The target is alpha-D-ribose 1-methylphosphonate 5-triphosphate synthase subunit PhnG.

Target sequence: MTSGEVHEQERRKAAMAVLAHASGEDIVRLMATSGLPLDAEMLRGPECGLVTVRGRIGGGGAPFNVGEASVTRATARVASGVVGHAYALGRDKEKARLAAIADALWQEPEHQETLEAKVLAPLRQGLDQARDVKRAETAATKVDFFTMVRGED

Starting nanobody, numbered sequentially along its chain: QVQLQESGGGLVQAGGSLRLSCTVSGRTFSIILSGWFRQAAGKGREFVAAMTSDGSKTYHTDSVKGRFTISKDSAKNTMYLQMNSLKPEDTAVYYCAHLASYSSGGSDYTYYNWGQGTQVTVSS

Co-folded model of the target and the binder:
Amino acid sequence: MTSGEVHEQERRKAAMAVLAHASGEDIVRLMATSGLPLDAEMLRGPECGLVTVRGRIGGGGAPFNVGEASVTRATARVASGVVGHAYALGRDKEKARLAAIADALWQEPEHQETLEAKVLAPLRQGLDQARDVKRAETAATKVDFFTMVRGED
Amino acid sequence: QVQLQESGGGLVQAGGSLRLSCTVSGRTFSIILSGWFRQAAGKGREFVAAMTSDGSKTYHTDSVKGRFTISKDSAKNTMYLQMNSLKPEDTAVYYCAHLASYSSGGSDYTYYNWGQGTQVTVSS
């Protein structure tokens, strides 16, 4: 695997992490109003299931199972034939559907810039603002669900 | 099978008002979002306003906030765009659209369904 391929895969994961943290309502609104071509065949789901949630205790503890969480997963093929995948915590089927379509569109050079400008950047800005408010409070560590799923069998 | 038909366009002086209607006929699928887009001559199609399928939330592009209002009448299966304080730059063909999903042949699909468009012209 070349250095450029590793970097591109990391950028893709980072972009999709924004969708994983954003609200389903914001994703639906921004995707649907972006002007991007959202036509797609759903090859899988959106469908709900359960996954084991892993956590770390303290600053040096090994990961361990803390319970189970609902997850919704989807796989979409867009008009070009490119396939995208997404997982969303909870039972938000439309979030998973649109995130999978976004993952496919992100892989297309002609749509990546629009997706970044119209969807990802506004979502990232909203997440940064929420983080600023939360700094005055004890922050709960969110389980890094999407990165675990993409890298595991 | 699903058809969206816009009406209510026309010529109006700057500062005037128009009310666009979008009537849906045919088989209705699971609607994710309904909305209005517009396309000025020589330009790309741009988002104007949208609402959730239950009507509980609405969204408007910044240039029309406070001037345009999206609404619906479920009994008439009709969505509206009330356009007030119209400006020449609002001149465009206006389209209603649904972002929808449906199942066919064991597969699930996501797509936009578009109307034919209605011309709005705002003279100075």

All structures and outcomes here are computed predictions, unconfirmed by experiment.

## Design 1: Asp108 to Trp

In the Asp108 to Trp variant, predicted binding is far weaker than in the starting nanobody, the first template. In the binder's CDR3, Asp108 forms a salt bridge with target Arg97 and meets target Met42 through packing and a backbone hydrogen bond. The variant cannot be placed reliably on the target, probably because tryptophan removes the charge and adds bulk. Asp108 stays.

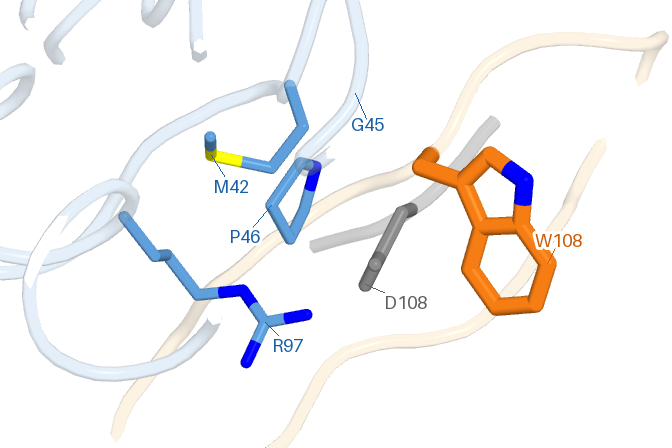
Asp108 to Trp, with the old side chain in gray, the new one in orange, and target Met42, Gly45, Pro46 and Arg97 in blue. Throughout, dashed lines are the polar contacts of just the one model drawn; the text follows the consensus of the predictions, so the two can differ.

## Design 2: Ser101 to Gln

Changing Ser101 to Gln gives a weaker predicted binder than the template. This CDR3 serine only grazes target Arg97, and the variant has no dependable binding geometry. So faint a contact does not explain the loss, and the edit is dropped.

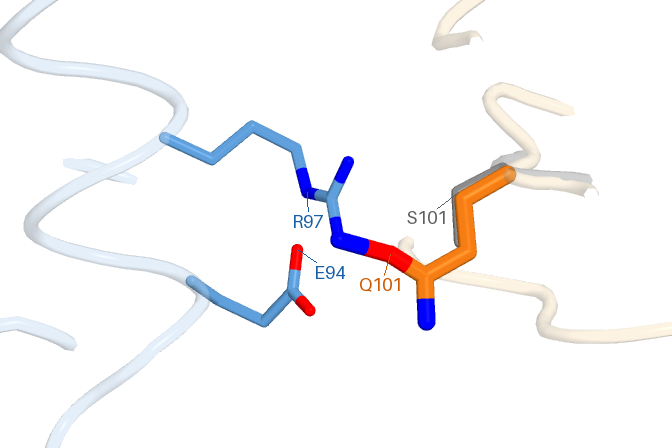
Ser101 to Gln, beside target Glu94 and Arg97.

## Design 3: Ser107 to Tyr

On this prediction, Ser107 to Tyr would make binding far weaker. Ser107, in CDR3, lies against target Glu41 and hydrogen-bonds to it. The variant's placement is uncertain, but tyrosine may hold its hydroxyl too far out to keep that bond. The template is unchanged.

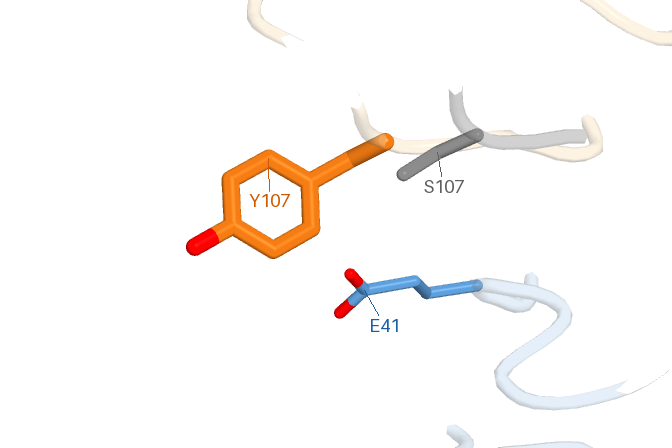
Ser107 to Tyr, beside target Glu41.

## Design 4: Tyr59 to Trp

The binder with Tyr59 to Trp is predicted to outbind the template. In CDR2, Tyr59 rests on target Arg29, whereas tryptophan spans both Arg29 and Glu25, one helical turn apart. Binder framework residue Phe37 also gains contact with target Thr33. The broader ring plausibly covers more of this helix, and the design becomes the template.

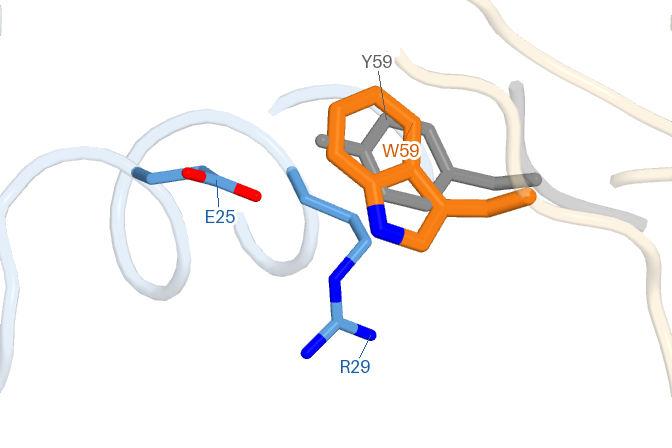
Tyr59 to Trp, beside target Glu25 and Arg29.

## Design 5: Leu99 to Phe

In the Leu99 to Phe variant, modelled binding is weaker than in the template. Either side chain at this CDR3 position touches target Ala32, Leu38 and Leu98, but the edit costs binder Thr110 its hydrogen bond to target Arg97. The ring may fit this hydrophobic patch only by shifting the loop. Leu99 stays.

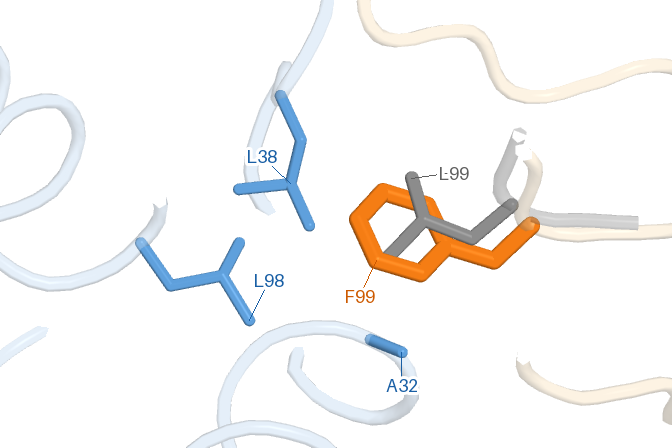
Leu99 to Phe, among target Ala32, Leu38 and Leu98.

## Design 6: Tyr109 to Ile

Changing Tyr109 to Ile gives a far weaker predicted binder than the template. Tyr109, in CDR3, lies against target Glu41, while the variant finds no reliable placement. A branched aliphatic group may be a poor substitute for the flat ring, and the edit is discarded.

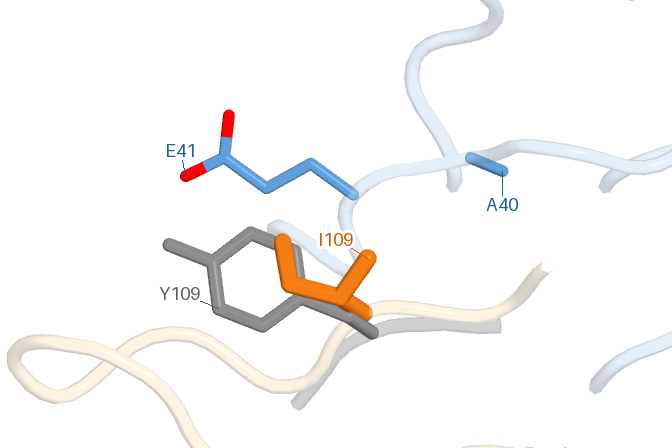
Tyr109 to Ile, beside target Ala40 and Glu41.

## Design 7: Ile32 to Trp

Ile32 to Trp is expected to make binding far weaker. Ile32, in CDR1, contacts Glu94 on a target helix. With tryptophan the arrangement of the complex is uncertain, which may mean there is too little room for a double ring. Ile32 is retained.

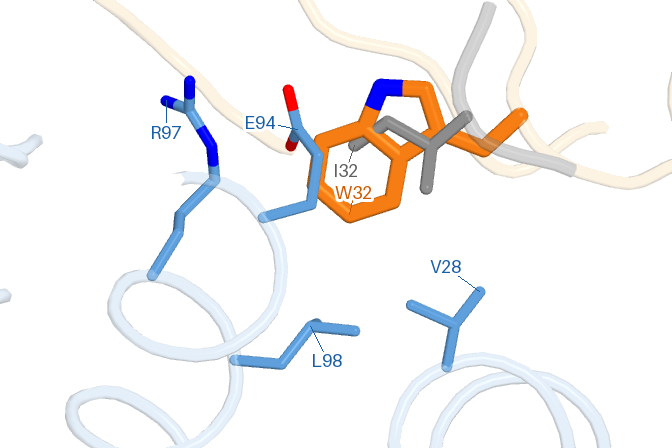
Ile32 to Trp, near target Val28, Glu94, Arg97 and Leu98.

## Design 8: Leu99 to Tyr

The binder with Leu99 to Tyr underperforms the template in the prediction. Tyrosine keeps contact with target Leu38 and Leu98 and adds a hydrogen bond to the Leu38 backbone, but loses target Ala32. Binder Phe37 and Trp59 also part from target Thr33 and Glu25, respectively. As with phenylalanine, a ring here seems to disturb contacts elsewhere, so leucine remains.

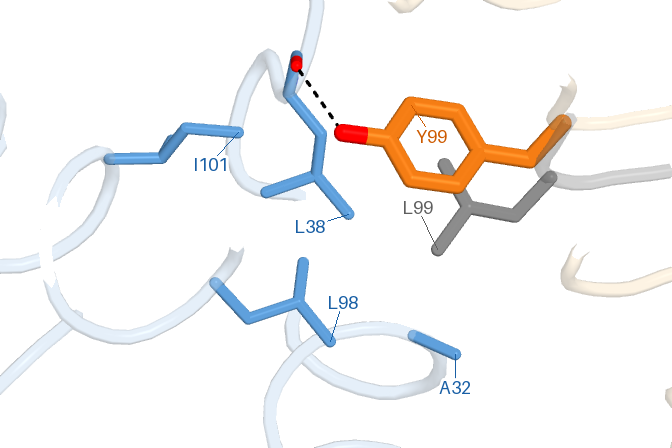
Leu99 to Tyr, among target Ala32, Leu38, Leu98 and Ile101.

## Design 9: Ser101 to Gln with Trp59

With Ser101 to Gln made on the Trp59 template, predicted binding is far weaker. Serine again only brushes target Arg97, and the variant cannot be positioned with confidence. Losses on both backgrounds suggest a need for a small residue, though the contacts do not show why. Ser101 stays.

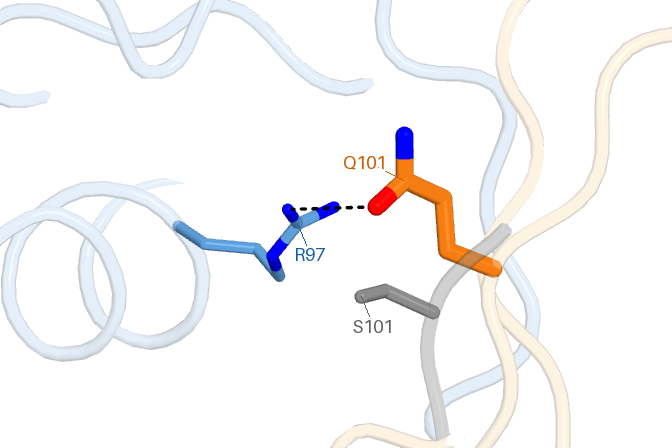
Ser101 to Gln, beside target Arg97.

## Design 10: Tyr109 to Leu

Changing Tyr109 to Leu yields a weaker computed binder than the template. Leucine touches target Glu41 just as tyrosine does, so the contacts alone do not explain the drop. It may cover the glutamate less well than a ring, and it is not adopted.

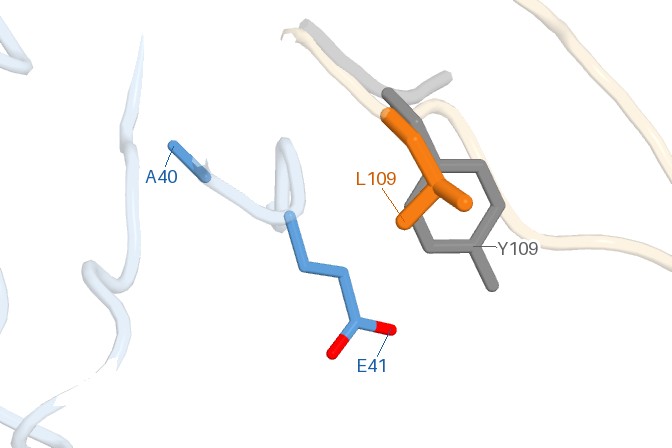
Tyr109 to Leu, beside target Ala40 and Glu41.

## Design 11: Asp108 to Leu

On this prediction, Asp108 to Leu would weaken binding greatly. No trustworthy complex emerges, and leucine cannot form the salt bridge to target Arg97. Because it is much nearer aspartate's size than tryptophan is, lost charge becomes the likelier explanation for both results. Asp108 is kept.

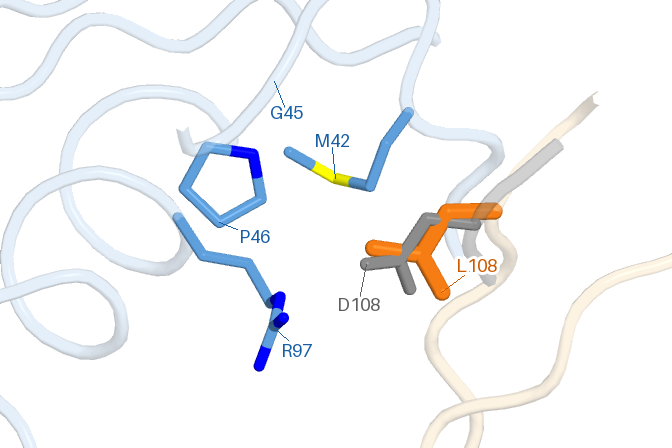
Asp108 to Leu, near target Met42, Gly45, Pro46 and Arg97.

## Design 12: Tyr109 to Val

The binder with Tyr109 to Val is predicted to fall far short of the template. Tyrosine's contact with target Glu41 gives way to an uncertain placement. All three aliphatic replacements lose ground, valine and isoleucine most, suggesting that branching next to the backbone compounds the loss of the ring. Tyr109 stays.

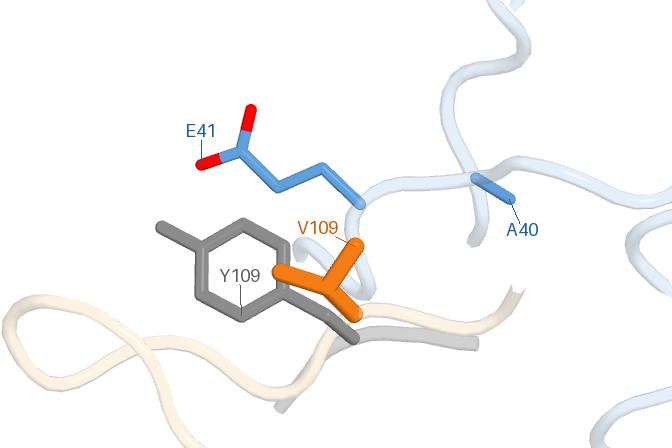
Tyr109 to Val, beside target Ala40 and Glu41.

## Design 13: Leu33 to Val

In the Leu33 to Val variant, modelled binding is stronger than in the template. Leu33, in CDR1, touches target Val28 and Ala32. Valine reaches only Ala32, and binder Trp59 loses contact with target Glu25. These losses do not explain the gain, although a shorter side chain may sit more easily against the helix. This design becomes the template.

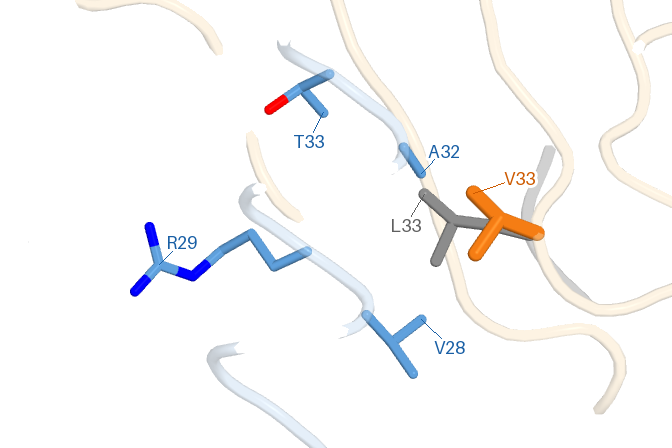
Leu33 to Val, near target Val28, Arg29, Ala32 and Thr33.

## Design 14: Tyr112 to Leu

Changing Tyr112 to Leu gives a binder predicted to be comparable to the template. Leucine at this CDR3 position keeps the packing against target Leu38 and the backbone hydrogen bond to target Asp39. It gives up both the packing and the hydrogen bond with target Ala32, which therefore appear dispensable here. With nothing gained, the template keeps Tyr112.

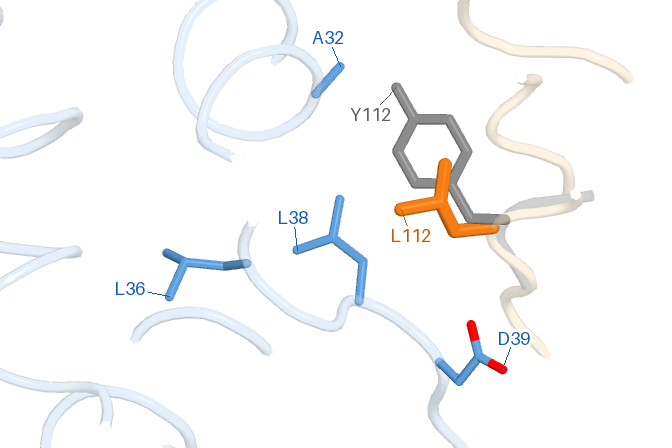
Tyr112 to Leu, near target Ala32, Leu36, Leu38 and Asp39.

## Design 15: Trp59 to Glu

Trp59 to Glu is expected to make binding far weaker. Tryptophan rests against target Arg29, and although glutamate could in principle pair with that arginine, the variant has no reliable placement. The site seems to favor a broad aromatic surface, and nearby target Glu25 may repel another acid. Trp59 remains.

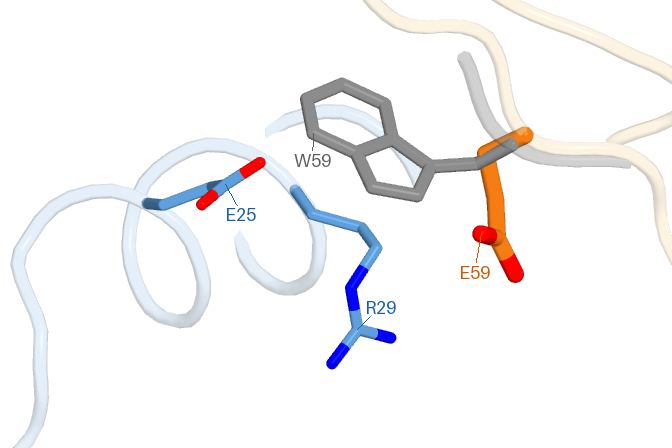
Trp59 to Glu, beside target Glu25 and Arg29.

## Design 16: Tyr111 to Ser

The binder with Tyr111 to Ser is predicted to outbind the template. Tyr111, in CDR3, lies against target Asp39, which serine scarcely reaches. No new contact explains the gain, though a small polar residue may leave the aspartate better exposed to water. The edit is kept.

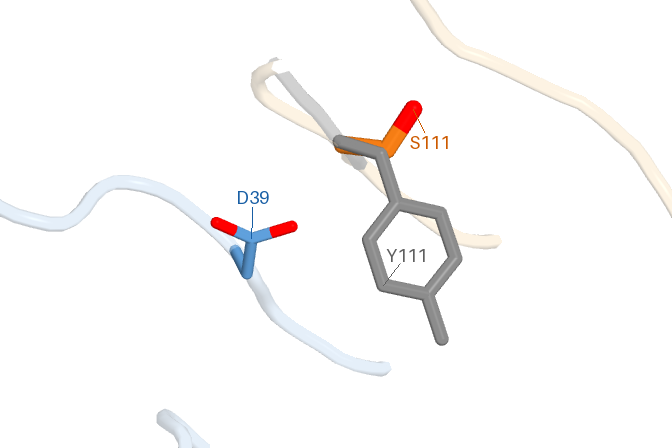
Tyr111 to Ser, beside target Asp39.

## What the target favors

The best design combines Tyr59 to Trp, Leu33 to Val and Tyr111 to Ser. Its interface is modelled with confidence, and its predicted binding is far stronger than the starting nanobody's.

Final sequence: QVQLQESGGGLVQAGGSLRLSCTVSGRTFSIIVSGWFRQAAGKGREFVAAMTSDGSKTWHTDSVKGRFTISKDSAKNTMYLQMNSLKPEDTAVYYCAHLASYSSGGSDYTSYNWGQGTQVTVSS

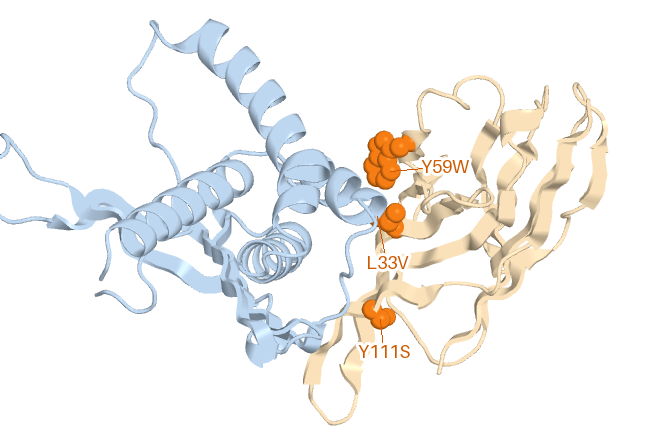
The final complex, with the target in pale blue, the binder in pale orange and the side chains that differ from the start as orange spheres.

The predictions favor a CDR3 that runs along the target strand, with binder Asp108 and Thr110 pairing backbone to backbone with target Met42 and Ala40, and both engaging target Arg97. Within this loop, they prefer an acid at 108, tyrosine at 109, small serines at 101, 107 and 111, and leucine at 99 against target Leu38 and Leu98. Binder position 112 accepts either tyrosine or leucine.

Against the target helices, they favor a broad aromatic residue at binder position 59 and compact aliphatic residues at 32 and 33. Binder Lys57 pairs with target Glu25, and binder Phe37 and Phe47 touch target Thr33, though no edit tests these three. The changes to avoid, on these predictions, are rings at binder positions 32, 99 and 107, glutamine at 101, hydrophobic residues at 108, aliphatic residues at 109 and an acid at 59.